Client: My target is a GIY-YIG domain-containing protein from a viral metagenome, possibly just one domain of it: MWNVYLLEDLDHKRTYVGATLDIHRRLLQHNGIQAGGARATSGREWSRVCHVTGFPHQKSALQFEWKWKNLSKKEVGKTALGRRIQALIVLLNLEQSTSKATDYKEYVDNLQVVWEDSRNVVDV

The starting design is an 80-residue minibinder: QSEEQRKRNNENALIFLAQIPQIHPRARRLFRELLRTRSPRVLRKLEAEVKELAKKYGITEGILEELLEVLRGIAARPPQ

Computed backbone of the complex, before any changes:
């Protein structure tokens, strides 16, 4: 199952959005524990803020990832993390990721955001 | 309230706002309408719903202040 995920570095200075079949293995790669990381994440230590699941196929996940990155560039929030989350909020309230993407209502499984550890404000 | 605390409150406000659509369909509808119309009346209705949700979930006053500021900022932006 494809996931779109959000990372933040330990210094709370940088963020990263990506897509993967295996969020655990991918994080190890970003952290340099396994080969296959990304240039944008090299040399830093990362934790996962959240991941989005419920995509019917790779194409829908990649379209969501692209739109999330595109919307993030337009945000003027107070922190790098804040800009990513504000973009995510807008994206989740669209009917579809891009003009050519499948409408979210047509997904067999609903999109779900899974907040990692201490970031889950609702379930305290 | 320190600048670092305000930034953390802002991030937590955004996370709470992102979770609202999964837990409160009326607030989701109002938020989608706000994104579409940027209406002051829709903003006021959404603020009222968000205040009630913040109370229900024990959201601190500092986080609530940042959350309301986020909603007002969204309403003031030009449409995408």
């Amino acid at each position: 199952m494809w996931n779109v995920y959000l990372l933040e570095d330990l210094d709370h200075k940088r963020t990263y959005v990506g897509a993967t079949l295996d969020i655990h293995r991918r994080l190890l790669q970003h952290n340099g524990i396994q080969a296959g990381g990304a240039r944008a994440t090299s040399g830093r230590e990362w934790s996962r803020v959240c991941h989005v699941t419920g995509f019917p196929h790779q194409k829908s996940a990649l379209q969501f990832e692209w739109k999330w990155k595109n919307l993030s560039k337009k945000e003027v929030g107070k922190t790098a993390l804040g800009r990513r989350i504000q973009a995510l909020i807008v994206l989740l309230n669209l009917e579809q990721s891009t003009s050519k993407a499948t409408d979210y209502k047509e997904y067999v499984d609903n999109l779900q955001v899974v907040w990692e550890d201490s970031r889950n404000v609702v379930d305290v | 309230q320190s600048e670092e605390q305000r930034k953390r409150n802002n991030e937590n406000a955004l996370i709470f706002l992102a979770q609202i659509p999964q837990i409160h369909p009326r607030a989701r509808r109002l938020f989608r309408e706000l994104l579409r119309t940027r209406s002051p009346r829709v903003l006021r209705k959404l603020e009222a719903e968000v205040k009630e949700l913040a109370k229900k979930y024990g959201i601190t006053e500092g986080i609530l202040e940042e959350l309301l500021e986020v909603l007002r900022g969204i309403a003031a932006r030009p449409p995408q």

How does it sit?

Consultant: Mainly on its first helix, which runs from the target's Lys78 and Thr79, across Ile85, Ile89 and Trp115, to Val121 and Val122. The second helix meets target Asn93, and two salt bridges reach target Lys78 and Glu75. Every structure and binding effect here is a computational judgement, not a measurement.

Client: Binder Leu68, in helix 4, has no steady target contact. What is the predicted consequence of Leu68→Lys?

Consultant: Enhanced binding, so this becomes the parent. Lys68 makes no steady contact either, and small shifts elsewhere don't explain the gain.

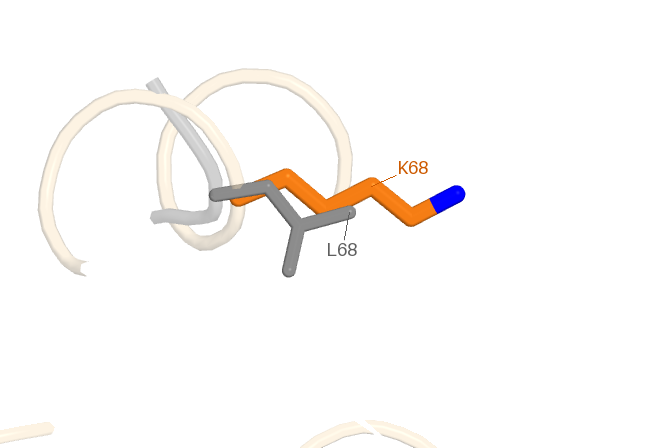
Leu68→Lys, with no target residue near enough to draw; close-ups show old side chains gray, new ones orange and target residues blue. Throughout, dashed lines are the polar contacts of just the one model drawn; the text counts only contacts that most of the models share.

Client: In helix 1, Glu11 hydrogen-bonds to target Thr79 and touches Leu81, near the like-charged Glu8. Gln19 lies against target Trp115 and hydrogen-bonds to Asn120 and the Val121 and Val122 backbone. Better or worse after Glu11→Met + Gln19→Trp?

Consultant: Much worse, apparently: the prediction finds no reliable binding arrangement. Losing two polar anchors may be why, but their shares can't be separated.

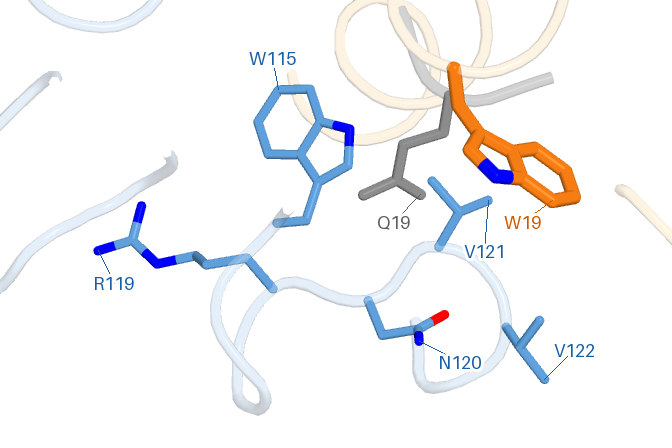
Gln19→Trp beside target Trp115, Asn120, Val121 and Val122.

Client: Lys7 rests on target Thr79, Ile20 grazes Val122, and Tyr57 in helix 3 packs against that valine. What's the likely effect of Lys7→Ala + Ile20→Glu + Tyr57→Leu?

Consultant: A large predicted loss. The binder docks differently, with Ala7 out of contact, Glu20 on target Leu81, and Leu57 on Val76 and Gly77. Weakening both ends of the interface may have unseated it.

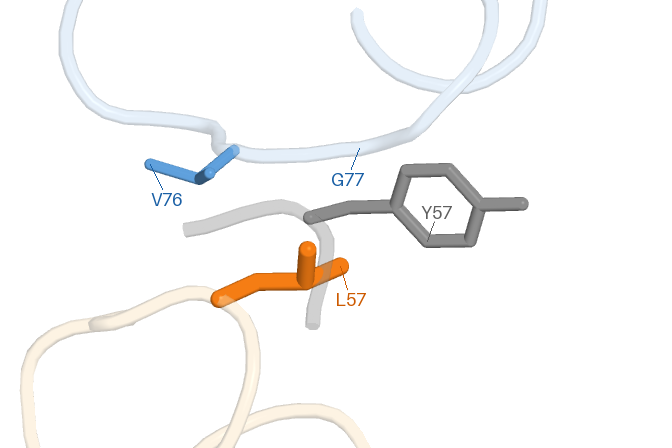
Tyr57→Leu near target Val76 and Gly77, with the old binder laid onto the new pose.

Client: Asn12 touches target Val121, Gln22 hydrogen-bonds to Trp115 and the Val113 backbone, and the terminal Gln80 brushes Leu71, Val90 and Leu94. If I introduce Asn12→Tyr + Gln22→Tyr + Gln80→Gly, does binding go down?

Consultant: No, it is predicted to hold steady, and the parent stays. Tyr12 still meets target Val121, Tyr22 lies on Leu92 and Val113, and Gly80 has no steady contact. Ring packing may offset the lost hydrogen bonds.

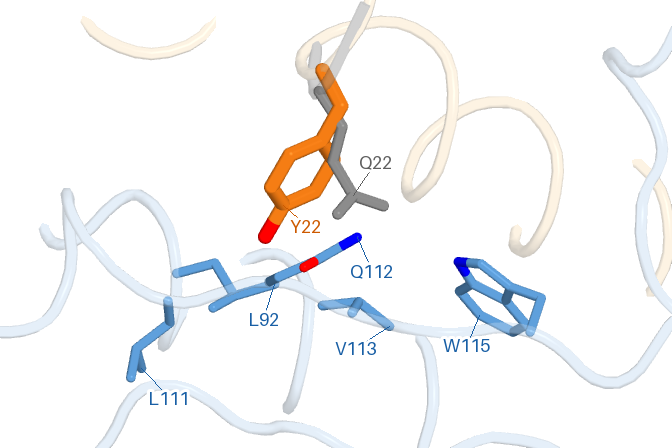
Gln22→Tyr beside target Leu92, Val113 and Trp115.

Client: Leu14 sits on target Gly82, Ile85 and Gln86, while Gln19 and Gln22 make those hydrogen bonds. Is complex formation favoured by Leu14→Ile + Gln19→Tyr + Gln22→Met?

Consultant: Strongly disfavoured in the prediction, with no dependable placement of the binder. An aromatic ring probably can't reproduce Gln19's bonding, though the other changes may contribute.

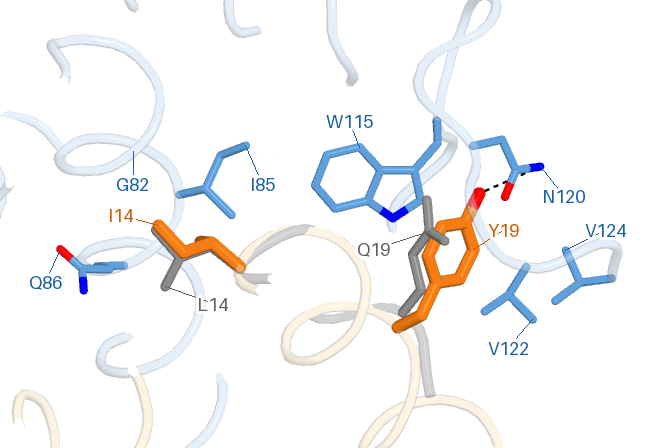
Gln19→Tyr and Leu14→Ile, with target Gly82, Ile85, Gln86, Trp115 and Val122.

Client: Take Glu11 at target Thr79, Gln19 at the Asn120 loop and Gln22 at Val113. Does Glu11→Asp + Gln19→Ala + Gln22→His cost us anything?

Consultant: Yes, much of the predicted binding. Asp11 keeps the bond to target Thr79, but Ala19 only grazes Val122 and His22 only grazes Gln112. The glutamines' missing hydrogen bonds are a plausible cause.

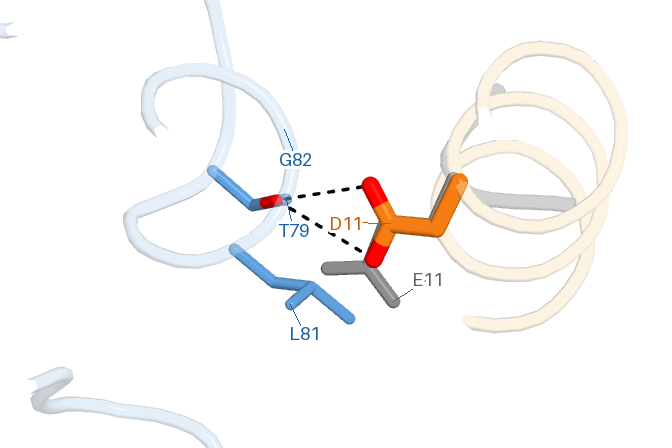
Glu11→Asp beside target Thr79, Leu81 and Gly82.

Client: Asn12 touches target Val121, and Ile23, late in helix 1, touches Val124. Sum up Asn12→His + Ile23→Leu for me.

Consultant: Enhanced binding is predicted, and both changes go into the parent. His12 stays on target Val121, while Leu23 covers both Val122 and Val124, although Glu11's bond to Thr79 drops out. Leucine may fit those greasy valines better, but neither change is isolated.

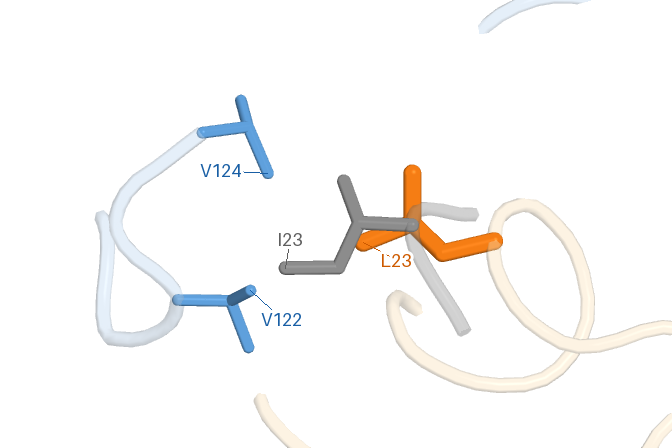
Ile23→Leu beside target Val122 and Val124.

Client: Leu14 lies over target Gly82, Ile85 and Gln86, and Arg32 in helix 2 leans on Asn93. Would it bind better or worse after Leu14→Phe + Arg32→Glu?

Consultant: Worse, by the prediction. Phe14 has the same neighbours, Glu32 hardly reaches target Asn93, and Gln19 loses its bond to Asn120. The ring may be too bulky, or the charge reversal unwelcome.

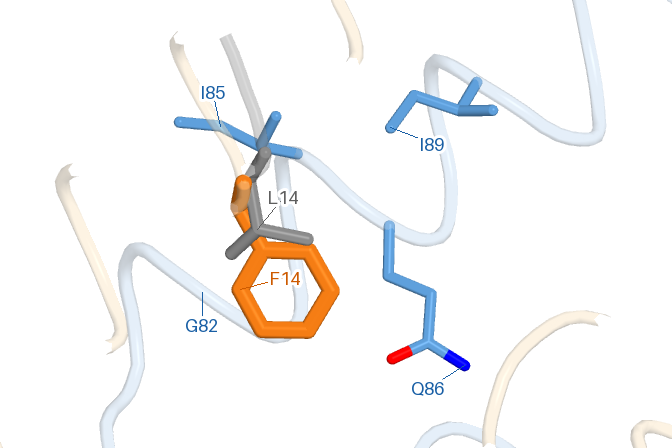
Leu14→Phe beside target Gly82, Ile85, Gln86 and Ile89.

Client: Pro25, in helix 2, makes no lasting target contact. What should I expect from Pro25→Lys?

Consultant: Likely a loss in predicted binding. Lys25 is also out of contact, so the interface doesn't explain it. Proline's rigidity may help set the start of that helix.

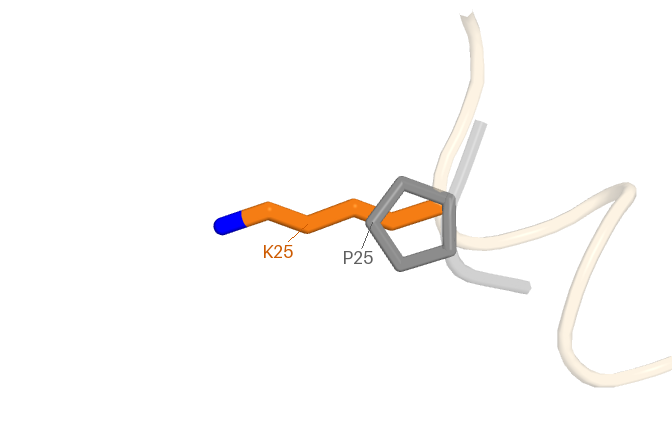
Pro25→Lys, with no target residue close enough to draw.

Client: Ile15 nestles among target Ile85, Trp115 and Val121, while Arg36 in helix 2 has no steady partner. With Ile15→Trp + Arg36→His, does binding go down?

Consultant: Yes, it is predicted to drop sharply. Trp15 leaves target Ile85 for the Asn120 loop, hydrogen-bonding to its backbone, and His36 brushes Glu95. Binder His12 and Phe16 both lose target Val121, which suggests the big indole displaces its neighbours.

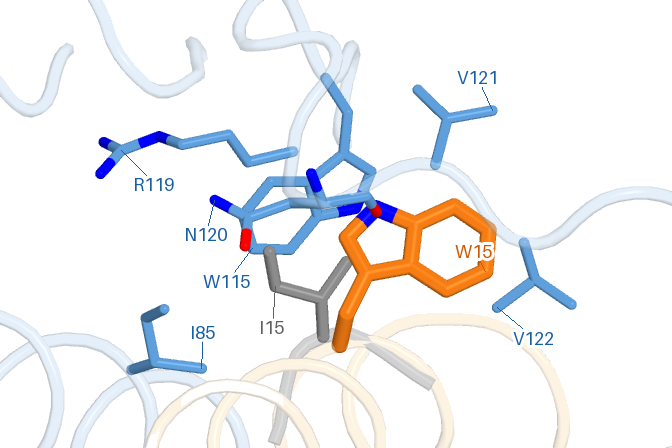
Ile15→Trp among target Ile85, Trp115, Asn120, Val121 and Val122.

Client: With Leu14 over target Gly82, Ile85 and Gln86, and Tyr57 on Val122, is the complex favoured by Leu14→Phe + Tyr57→Phe?

Consultant: Heavily disfavoured, as modelled. Both rings keep the old partners, but Ile15 loses target Ile85 and Leu17 loses Ile89. Both Phe14 variants fare badly, so the ring may prop the helix away, though Tyr57's hydroxyl could also matter.

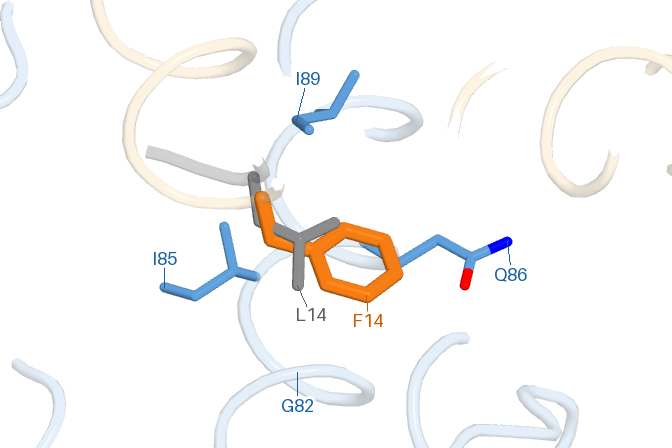
Leu14→Phe against target Gly82, Ile85, Gln86 and Ile89.

Client: In this parent, Asn10 has no steady contact, Pro21 touches target Asn93, and Arg77 in the tail forms a salt bridge with Glu75. Is there a cost to Asn10→Tyr + Pro21→Leu + Arg77→Gln?

Consultant: No, predicted binding gains greatly, making this the parent. Tyr10 spreads over target Gly77, Lys78, Thr79 and Gly82 and hydrogen-bonds to the Lys78 backbone, and Glu11 regains Thr79. Leu21 and Gln77 touch the target only lightly. Glycines leave room for a flat ring, so Tyr10 is an attractive explanation, but removing proline may also steady helix 1.

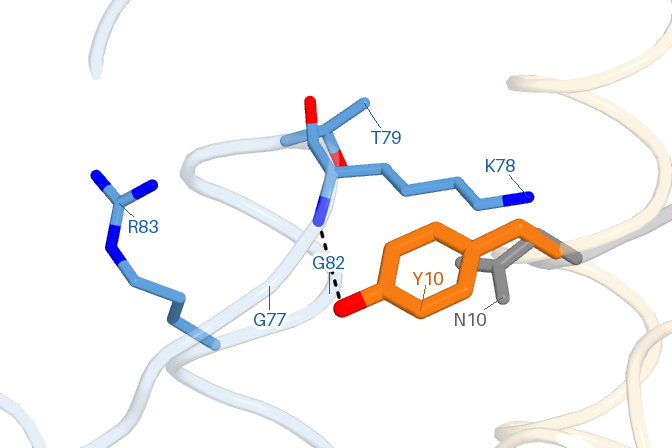
Asn10→Tyr beside target Gly77, Lys78, Thr79 and Gly82.

Client: Glu66 in helix 4 pairs with target Lys78, and Gln77 skims Glu75 and Gln86. What is the consequence of Glu66→Ala + Gln77→Arg?

Consultant: Essentially unaltered binding in the prediction, so the parent stands. Ala66 gives up one salt bridge while Arg77 restores the other, to target Glu75. They may cancel, or both may matter little.

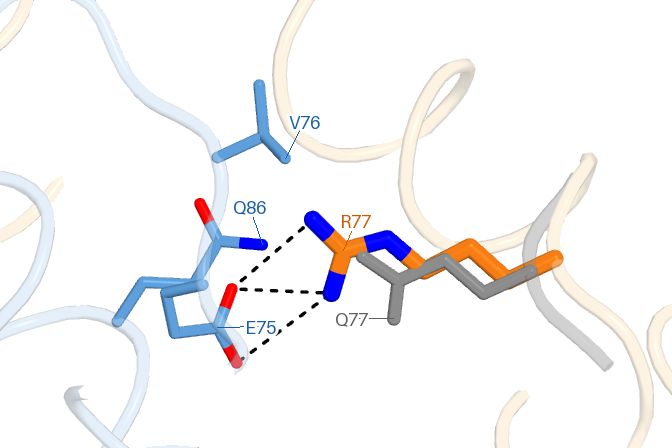
Gln77→Arg near target Glu75, Val76 and Gln86.

Client: Glu11 bonds to target Thr79 near Glu8, and Phe31 in helix 2 covers Ile89 and Asn93. Better or worse after Glu11→Lys + Phe31→Tyr?

Consultant: Far worse, the prediction says. Lys11 keeps target Leu81 but loses Thr79, and forms no salt bridge with Glu8. Tyr31 retains its partners, so I suspect the lysine more, without proof.

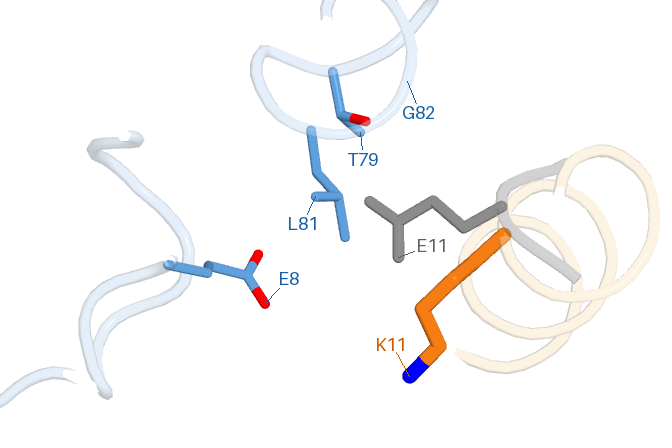
Glu11→Lys beside target Glu8, Thr79 and Leu81.

Client: Ala18 faces target Ile89 and Trp115. What's the likely effect of Ala18→Phe?

Consultant: A predicted loss. Phe18 additionally reaches target Leu92 and Val113, but Gln19 comes off Trp115 and Gln22 loses its bond to Val113. The extra bulk probably disrupts the close fit around it.

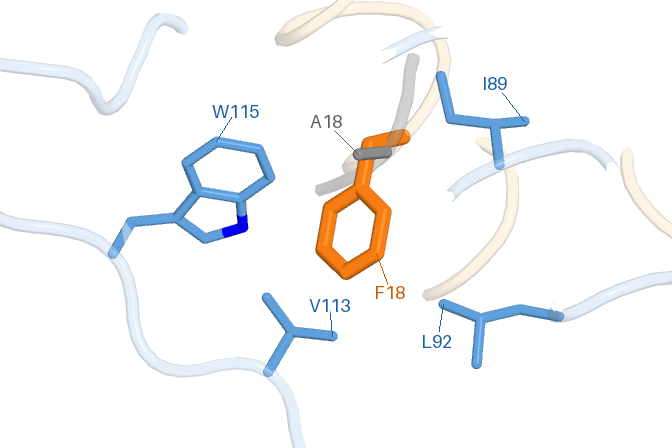
Ala18→Phe among target Ile89, Leu92, Val113 and Trp115.

Client: Arg8 grazes target His12 and Thr79, Phe16 covers Val121 and Val122, and Ala18 faces Ile89 and Trp115. If I introduce Arg8→Leu + Phe16→Tyr + Ala18→Met, does binding fall?

Consultant: Yes, it is expected to drop. Leu8 is out of contact, Tyr16 keeps only target Val122, and Met18 adds Leu88 and Val113. Gln19 again comes off target Trp115, consistent with crowding at position 18, though that change isn't isolated here.

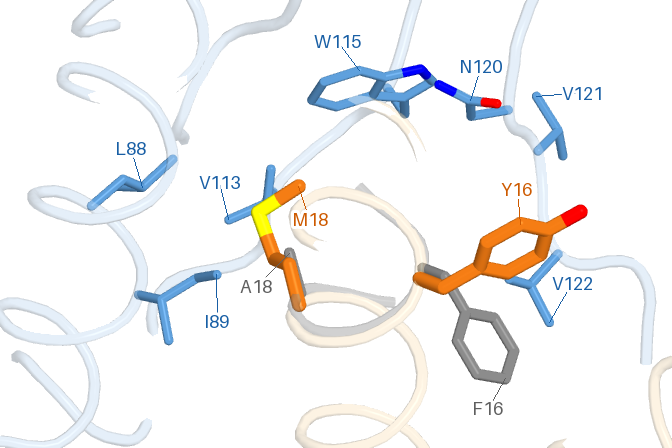
Ala18→Met and Phe16→Tyr, with target Leu88, Ile89, Trp115, Val121 and Val122.

Client: Ile15 sits among target Ile85, Trp115 and Val121, Gln19 bonds to the Asn120 loop, and Leu67 in helix 4 has no steady contact. Is complex formation favoured by Ile15→Glu + Gln19→Phe + Leu67→Ala?

Consultant: Disfavoured, in the prediction. Glu15 gains a salt bridge to target Arg119, Phe19 keeps only Val122, and Ala67 stays out of contact. The bridge probably can't repay the lost hydrogen bonds and a charge placed among hydrophobic residues.

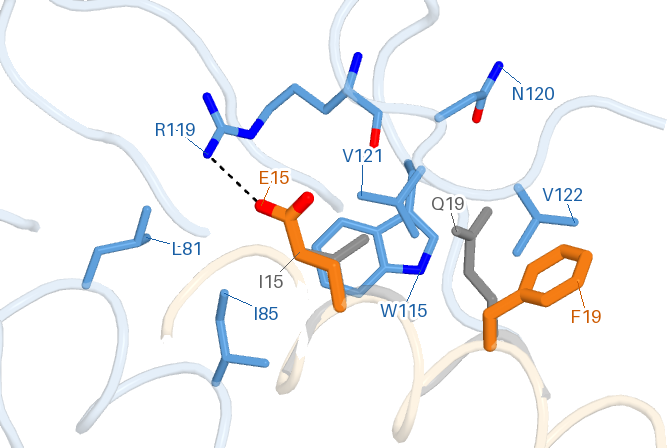
Ile15→Glu and Gln19→Phe, with target Ile85, Trp115, Arg119, Val121 and Val122.

Client: Glu11 bonds to target Thr79 and touches Leu81, close to Glu8. Does Glu11→Arg alone cost us anything?

Consultant: Yes, a great deal of predicted binding. Arg11 keeps only target Leu81 and never pairs with Glu8. Farther off, Arg32 loses its bonds to target Asp109 and the Leu92 backbone. A long positive side chain seems a poor fit here, despite the nearby acid.

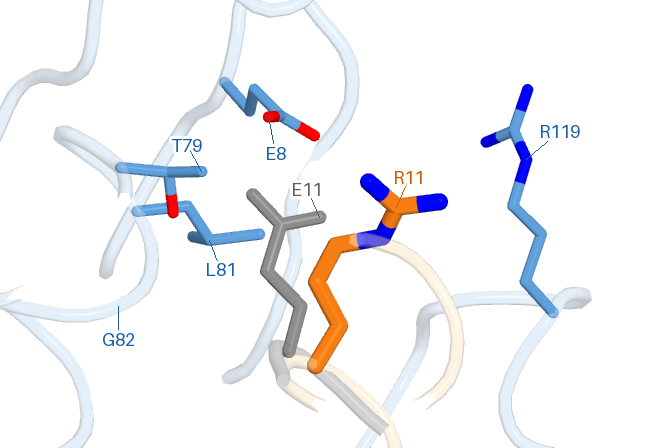
Glu11→Arg beside target Glu8, Thr79, Leu81 and Arg119.

Client: Which design comes out best overall?

Consultant: The one carrying Asn10→Tyr + Asn12→His + Pro21→Leu + Ile23→Leu + Leu68→Lys + Arg77→Gln. It has a confidently modelled interface and far better predicted binding than the start. Its sequence is: QSEEQRKRNYEHALIFLAQILQLHPRARRLFRELLRTRSPRVLRKLEAEVKELAKKYGITEGILEELKEVLRGIAAQPPQ

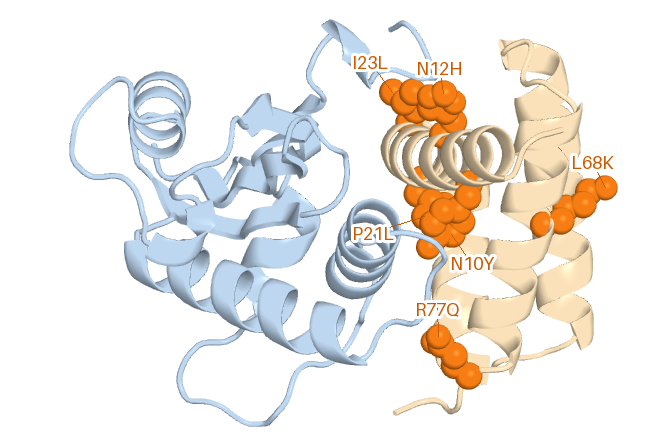
The final complex, target pale blue and binder pale orange, with side chains that differ from the start as orange spheres.

Client: So what does this target want from a binder?

Consultant: The predictions favor a closely seated helix with a hydrophobic middle and polar anchors on either side. At one end, that means Tyr10 over the target's Gly77 to Gly82 stretch and Glu11 at Thr79. In the middle, Leu14 and Ile15 supply moderate aliphatic bulk against target Ile85, and Ala18 stays small against Ile89 and Trp115. At the other end, Gln19 hydrogen-bonds to the target's Asn120 loop, while Phe16, Leu23 and Tyr57 cover the terminal valines. Helix 2 adds Phe31, Arg32 and Leu35 around target Asn93. Binder positions 12 and 22 look more tolerant.

The predictions argue against a positive charge at binder position 11, extra bulk at 18 and lysine in place of Pro25. Large rings at 14 or 15 and replacements for Gln19 also fare badly, though always alongside other changes. An added contact seems worthwhile only if the neighbouring ones survive it.